Binder design against an S-layer homology domain-containing protein

The target is an S-layer homology domain-containing protein from Eubacteriales.

Target sequence: MHKAYQAGIINGMGDGTFAPKQTMTREQMATMIHRAISYIEKETGVKLLTKPAVIQGYTDENQVSDWAAEGMKALVANGVINGTSDTTLAPQDPCTVEQGILLLYRLYEKI

Starting minibinder sequence: SKEKKKKKKELLKLAKEIRKILKELFKKGLISYDMYKSLLDAHDKNVKKVYKKIEEGKEEEVINKFLAIFKLDNYIYNILYFFA

Computed backbone of the complex, before any changes:
Amino acid sequence: MHKAYQAGIINGMGDGTFAPKQTMTREQMATMIHRAISYIEKETGVKLLTKPAVIQGYTDENQVSDWAAEGMKALVANGVINGTSDTTLAPQDPCTVEQGILLLYRLYEKI
Amino acid sequence: SKEKKKKKKELLKLAKEIRKILKELFKKGLISYDMYKSLLDAHDKNVKKVYKKIEEGKEEEVINKFLAIFKLDNYIYNILYFFA
Repeated sequence: MHKAYQAGIINGMGDGTFAPKQTMTREQMATMIHRAISYIEKETGVKLLTKPAVIQGYTDENQVSDWAAEGMKALVANGVINGTSDTTLAPQDPCTVEQGILLLYRLYEKI
Repeated sequence: SKEKKKKKKELLKLAKEIRKILKELFKKGLISYDMYKSLLDAHDKNVKKVYKKIEEGKEEEVINKFLAIFKLDNYIYNILYFFA
């Protein structure tokens, strides 16, 4: 069981107070979103990611963990997420639940 | 119009599920009230858009893409609720 799940229960019981934040990195969020997209594509037969997972021009691409590389590239190439600049991915930067949801909102707007 | 009615029912059921999980994300403190209201407003607007497309007999591919994204949103919102 994740410590983040239990930490939210301990400090979030009143929910009017600040709980210690468990955050994902940007590459962790991207990996989760990419896996979710793959699941939905399989379940529905609808293609949501139509461009190959190929990107270039990012100076920090080598900071992406091996296990996150496909997901990060797929989402960036398909415009689901953006780099933090034209040349940075910032894969190790923290990503809140709100920030992760904002990434999903871009998929929604592209229809 | 039986096909249109079926698609409308599917849309509205999914829309209800998404509204429910957005409320739960807010109640758990994972999203702010302002974010919750913004997501609800955007969601309701998009449901109306797709409902109108079904009513007008628009392309099934476009409708199915919207429905797939609604399913994706619901799935991801639930994952975030339990992960965090």

All structures and effects described here are computed predictions for the binding interface, not measurements.

Candidate 1. In the binder's third helix, K65 rests against target V46. Does K to L at position 65 disrupt the binder's association with the target? Prediction: Yes, association is severely disrupted, and the starting design stays. The binder cannot be placed on the target with confidence, so contacts offer no explanation. Lysine may suit this spot because its chain can touch valine while its charged tip stays in water.

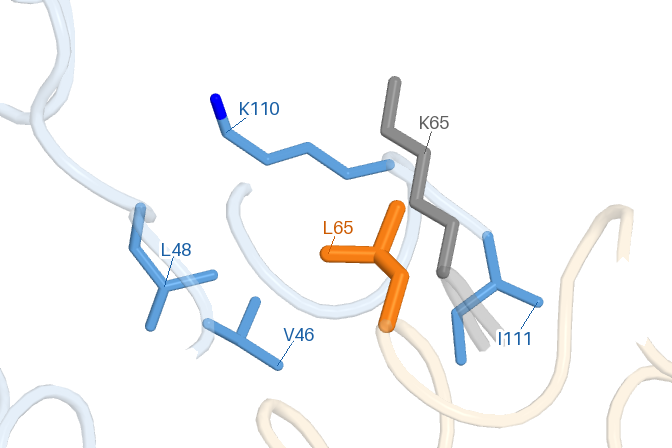
K to L at position 65 near target V46, L48, K110 and I111, with the old side chain gray, the new one orange and target residues blue. Throughout, dashed lines are the polar contacts of just the one model drawn; the text follows the consensus of the predictions, so the two can differ.

Candidate 2. Binder L30, in a loop, touches target V97. Consider L to F at position 30. Does it raise, lower, or preserve binding? Prediction: It lowers binding sharply and is dropped. F30 leaves V97 and only grazes target P20 and E98. Despite new contacts elsewhere, binder L39 and Y77 lose target I101, and binder I79 loses target M32. Phenylalanine probably fits poorly beside V97, unsettling the surrounding packing.

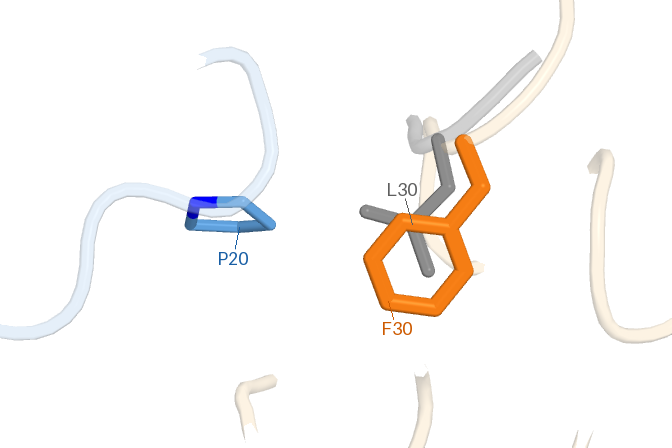
L to F at position 30 near target P20, with the old binder overlaid on the new pose.

Candidate 3. Binder N46, in the second helix, lies against target Y108 and hydrogen bonds to it. Is there any binding penalty from N to R at position 46? Prediction: None; it's a bonus, and this becomes the best design so far. R46 touches Y108 without the hydrogen bond, and the binder settles into a different position. Binder M35 reaches target I101, K65 hydrogen bonds to the backbone of target I111, and the backbone of I69 bonds to Y108, while contacts with target V46 and Y39 lapse. Arginine's long, flexible side chain may suit the tyrosine ring, though the repositioning could matter as much.

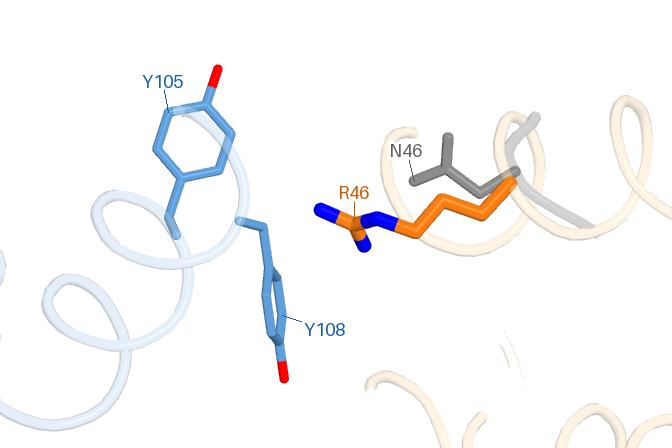
N to R at position 46 near target Y105 and Y108, with the old binder overlaid on the new pose.

Candidate 4. In the best design so far, D73 in the binder's third helix touches target Y108 and hydrogen bonds to it. What's the likely effect of D to M at position 73? Prediction: Likely no real change in binding, so aspartate stays. M73 lies against target L104, Y105 and Y108, but its hydrogen bond is gone, as are those made by binder K65 and I69. Wider hydrophobic contact may roughly repay the lost polar interactions.

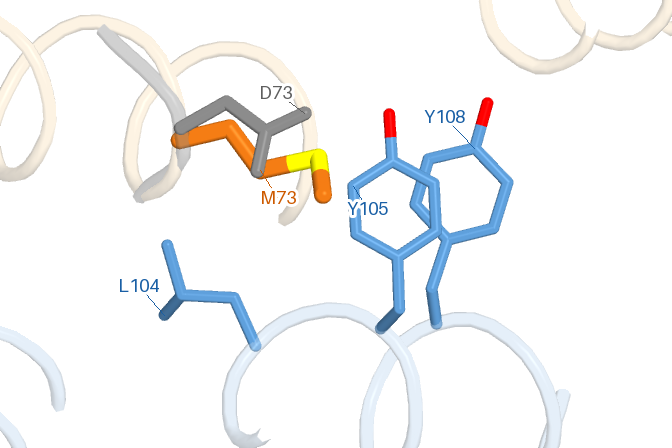
D to M at position 73 near target L104, Y105 and Y108, with the old binder overlaid on the new pose.

Candidate 5. Binder F26, in the first helix, has no consistent contact with the target. Does F to Y at position 26 disrupt association? Prediction: No, association is essentially unaffected, and phenylalanine stays. Y26 makes no lasting contact either, so its added hydroxyl presumably finds no partner on the target.

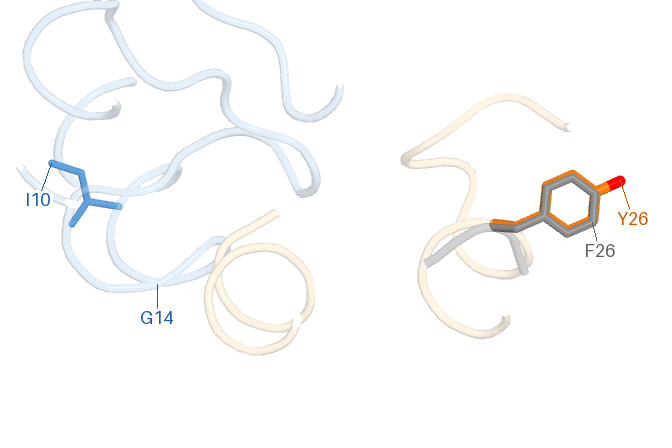
F to Y at position 26, shown with target I10 and G14.

Candidate 6. Binder I69, in the third helix, touches target Y108 and I111, and its backbone hydrogen bonds to Y108. Consider I to M at position 69. Does it raise, lower, or preserve binding? Prediction: It raises binding, and joins R46 in the best design so far. M69 keeps both neighbors and also reaches target L48 and L107, while binder F66 and F70 come against Y108. The backbone hydrogen bond is lost, along with binder K65's bond to I111 and binder K71's salt bridge to target E43. Unbranched methionine probably extends into a hydrophobic recess that isoleucine cannot fill, outweighing those losses.

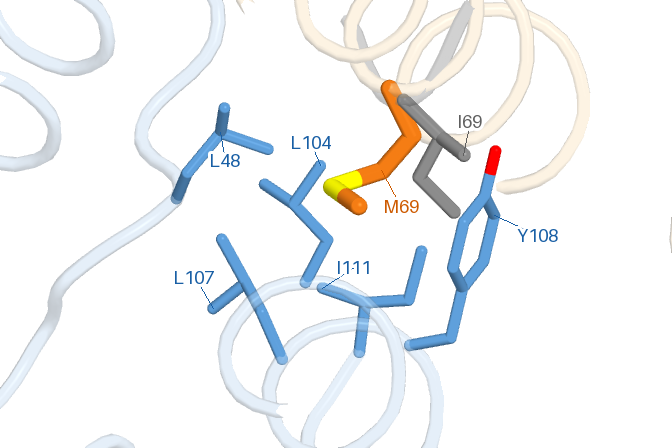
I to M at position 69 among target L48, L104, L107, Y108 and I111, with the old binder overlaid on the new pose.

Candidate 7. Binder E60, in the third helix, makes no lasting contact with the target. Is there any binding penalty from E to K at position 60? Prediction: None, and no bonus either, so glutamate stays. K60 also sits clear of the target, probably too far away for the reversed charge to matter.

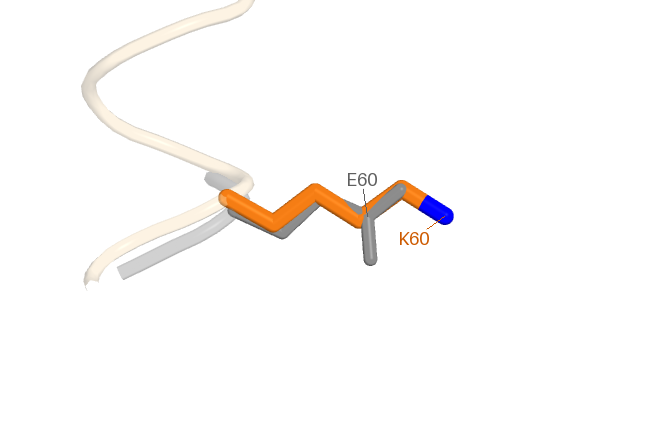
E to K at position 60, with no target residue near enough to draw.

Candidate 8. The binder's loop residue I31 leans against target E98. What's the likely effect of I to L at position 31? Prediction: Likely no real change in binding, and isoleucine is retained. L31 only brushes target E98 and I101. The two side chains share size and hydrophobicity, and a snug fit here seems to matter little.

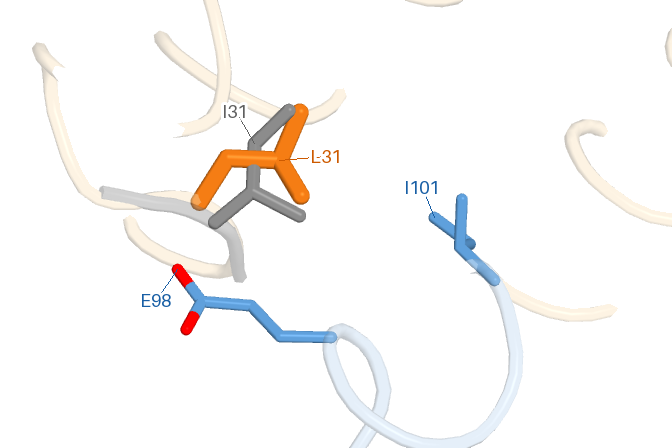
I to L at position 31 near target E98 and I101, with the old binder overlaid on the new pose.

Candidate 9. Binder Y75, in the third helix, contacts target A36 and Y39. Does Y to L at position 75 disrupt association? Prediction: No, association is about as before, and tyrosine stays. L75 keeps A36 and trades Y39 for target I9 and I40. Binder I79, F82 and F83 pick up target A4, M1 and F18 respectively, while F83 leaves target M24. One set of hydrophobic contacts appears to substitute for another.

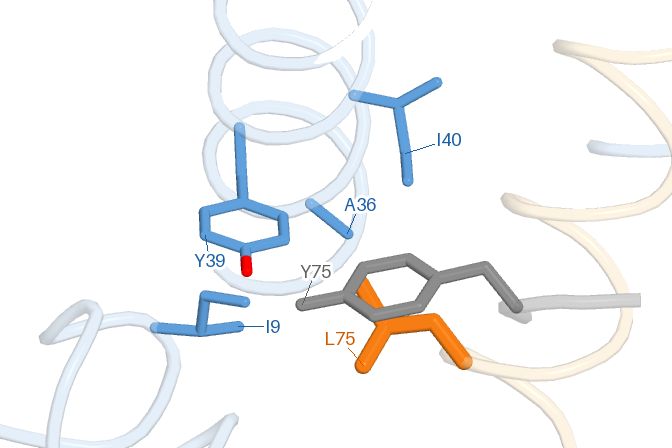
Y to L at position 75 near target I9, A36, Y39 and I40.

Candidate 10. Binder L30 still sits against target V97. Consider L to H at position 30. Does it raise, lower, or preserve binding? Prediction: It preserves binding, and leucine stays. H30 holds on to V97 and adds target K21. A ring is therefore tolerated here. Histidine, smaller and more polar than phenylalanine, may fit without displacing the loop from V97, although the two were tried in different designs.

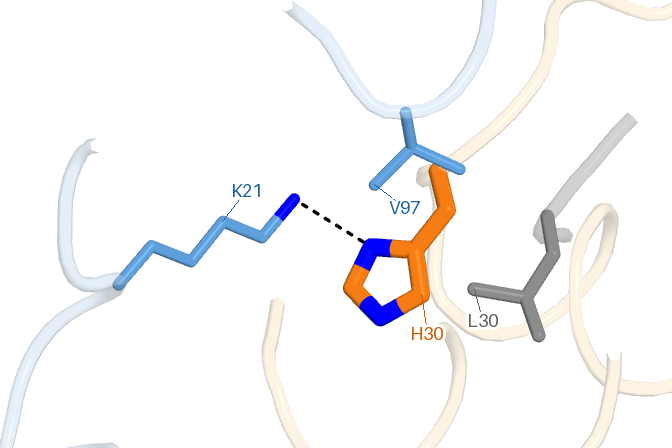
L to H at position 30 near target K21 and V97.

Candidate 11. Binder D73 continues to touch and hydrogen bond to target Y108. Is there any binding penalty from D to K at position 73? Prediction: Yes, a penalty, so the replacement is dropped. K73 touches Y108 without the hydrogen bond, and binder F70 loses that tyrosine. Lysine seems to give up aspartate's interaction without gaining methionine's wider packing, and its positive charge may sit poorly near binder R46.

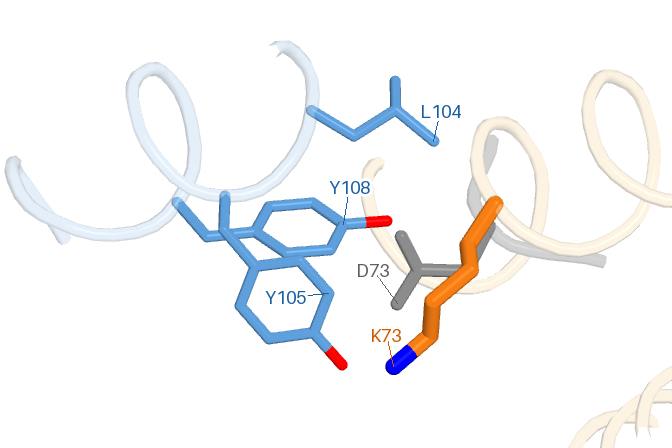
D to K at position 73 near target L104, Y105 and Y108.

Candidate 12. Binder R46 lies against target Y108. What's the likely effect of R to H at position 46? Prediction: Likely a large loss in binding, so arginine stays. H46 still touches Y108, and the contacts do not account for the drop. Since arginine also fares better than asparagine, its reach or positive charge may be what counts.

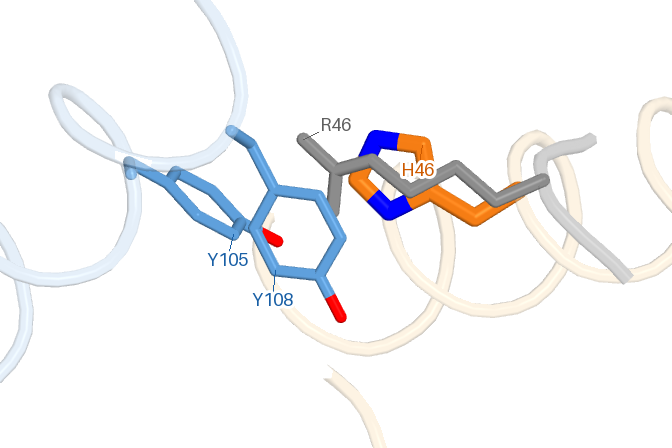
R to H at position 46 near target Y105 and Y108.

Candidate 13. Binder L39, in the second helix, touches target I101. Does L to Q at position 39 disrupt association? Prediction: No, association is largely unaffected, and leucine is kept. Q39 still meets I101, although binder M35 and L80 lose that residue and M69 loses target I111. Glutamine's carbon chain may supply enough contact while its amide faces water.

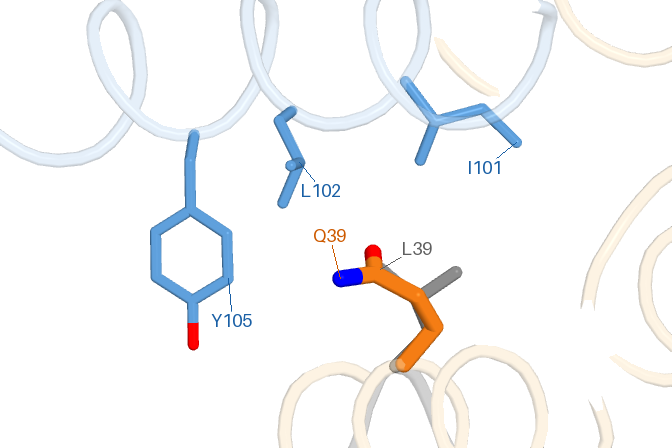
L to Q at position 39 near target I101, L102 and Y105.

Candidate 14. Binder L72, in the third helix, nestles among target A36, I37, I40 and L104. Consider L to M at position 72. Does it raise, lower, or preserve binding? Prediction: It lowers binding and is not carried forward. M72 keeps I37 and L104 and reaches target L107, but lets go of A36 and I40. Leucine's forked end probably fills this broad pocket better than a slender chain, so the residue that suits position 69 need not suit its neighbors.

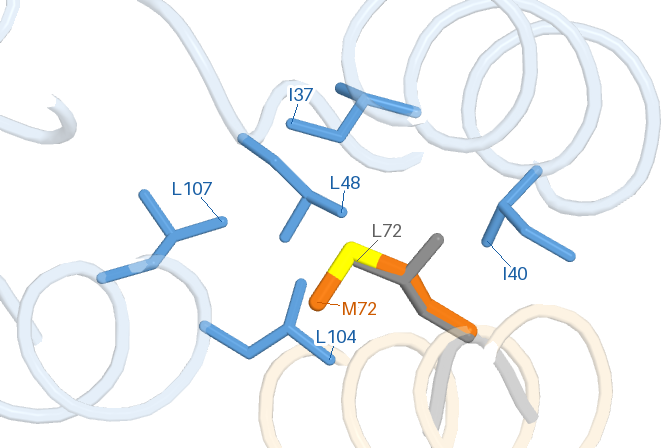
L to M at position 72 among target I37, I40, L48, L104 and L107, with the old binder overlaid on the new pose.

Candidate 15. Binder D73 remains a hydrogen-bond partner of target Y108. Is there any binding penalty from D to L at position 73? Prediction: Yes, a penalty, and aspartate stays. L73 touches target L104 and Y108 but cannot make the hydrogen bond. Binder L72 and Y77 lose L104, and M69 loses target L48. Branched leucine may crowd its neighbors, and it misses target Y105, which flexible methionine reaches.

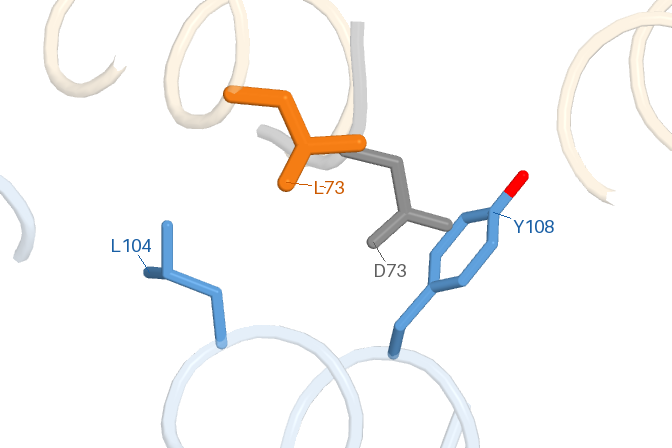
D to L at position 73 near target L104 and Y108.

Candidate 16. Binder A68, in the third helix, sits against target T44 and V46. What's the likely effect of A to K at position 68? Prediction: Likely a large loss in binding, so alanine stays. No reliable arrangement of the complex emerges, leaving no new contacts to inspect. A long, charged side chain plausibly has no room where a methyl group already meets the target.

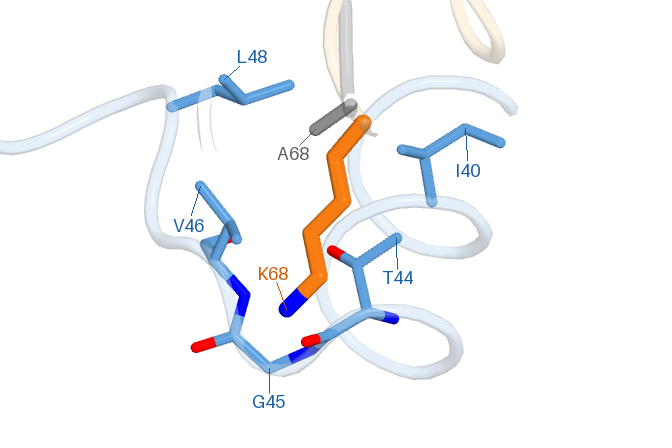
A to K at position 68 near target I40, T44, G45, V46 and L48, with the variant overlaid on the earlier design's pose.

Candidate 17. Binder M35, in the second helix, spans target E98, I101 and L102. Does M to T at position 35 disrupt association? Prediction: No, association is much the same, and methionine is retained. T35 touches E98 and hydrogen bonds to it but no longer reaches I101 or L102. Binder L72 and Y77 lose target L104, and F83 loses target M24. The new hydrogen bond may offset the reduced packing.

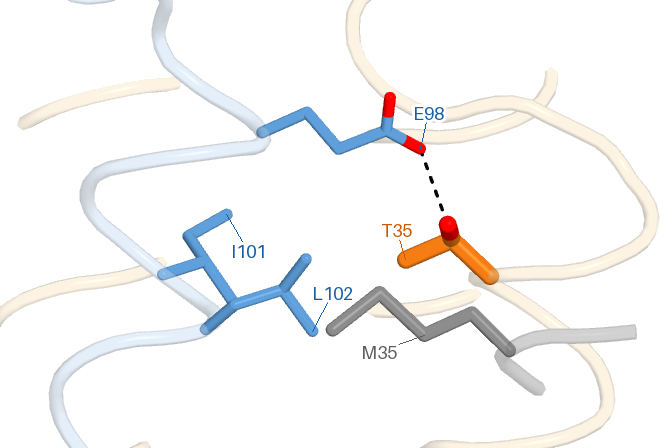
M to T at position 35 near target E98, I101 and L102.

The best design overall is candidate 6, which carries N to R at position 46 and I to M at position 69. It is predicted to bind far better than the starting design, with a confidently modelled interface.

Final sequence: SKEKKKKKKELLKLAKEIRKILKELFKKGLISYDMYKSLLDAHDKRVKKVYKKIEEGKEEEVINKFLAMFKLDNYIYNILYFFA

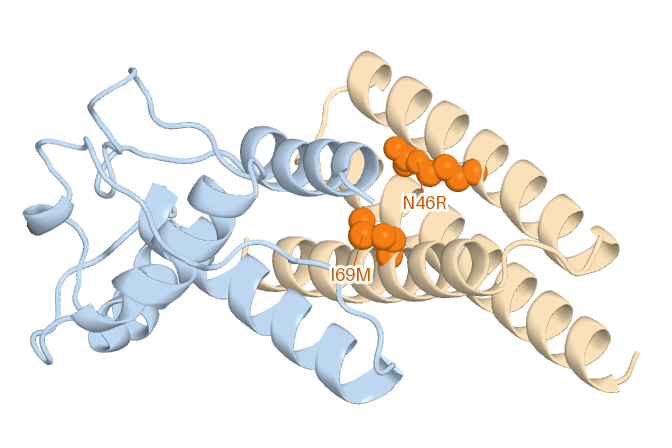
The whole final complex, with the target pale blue, the binder pale orange and the side chains that differ from the start as orange spheres.

For this target, the predictions favor a largely hydrophobic helix laid along its helical surface. The binder's third helix carries most of the interface, with methionine at 69 reaching target L48, L107, Y108 and I111, leucine at 72 among target A36, I37, I40 and L104, and a small alanine at 68 against target T44 and V46. Binder I76, Y77, I79, L80 and F83 continue that face, though they are not varied here. Around target Y108, the predictions favor arginine at binder position 46 and a hydrogen-bonding aspartate at 73, where methionine does about as well. At the other end, they favor keeping binder position 30 in touch with target V97, through leucine or histidine.

The replacements tried at binder positions 31, 35, 39 and 75, and at the noncontacting 26 and 60, make little predicted difference. The predictions argue most strongly against phenylalanine at 30, histidine at 46, leucine at 65 and lysine at 68, and also against methionine at 72 and lysine or leucine at 73.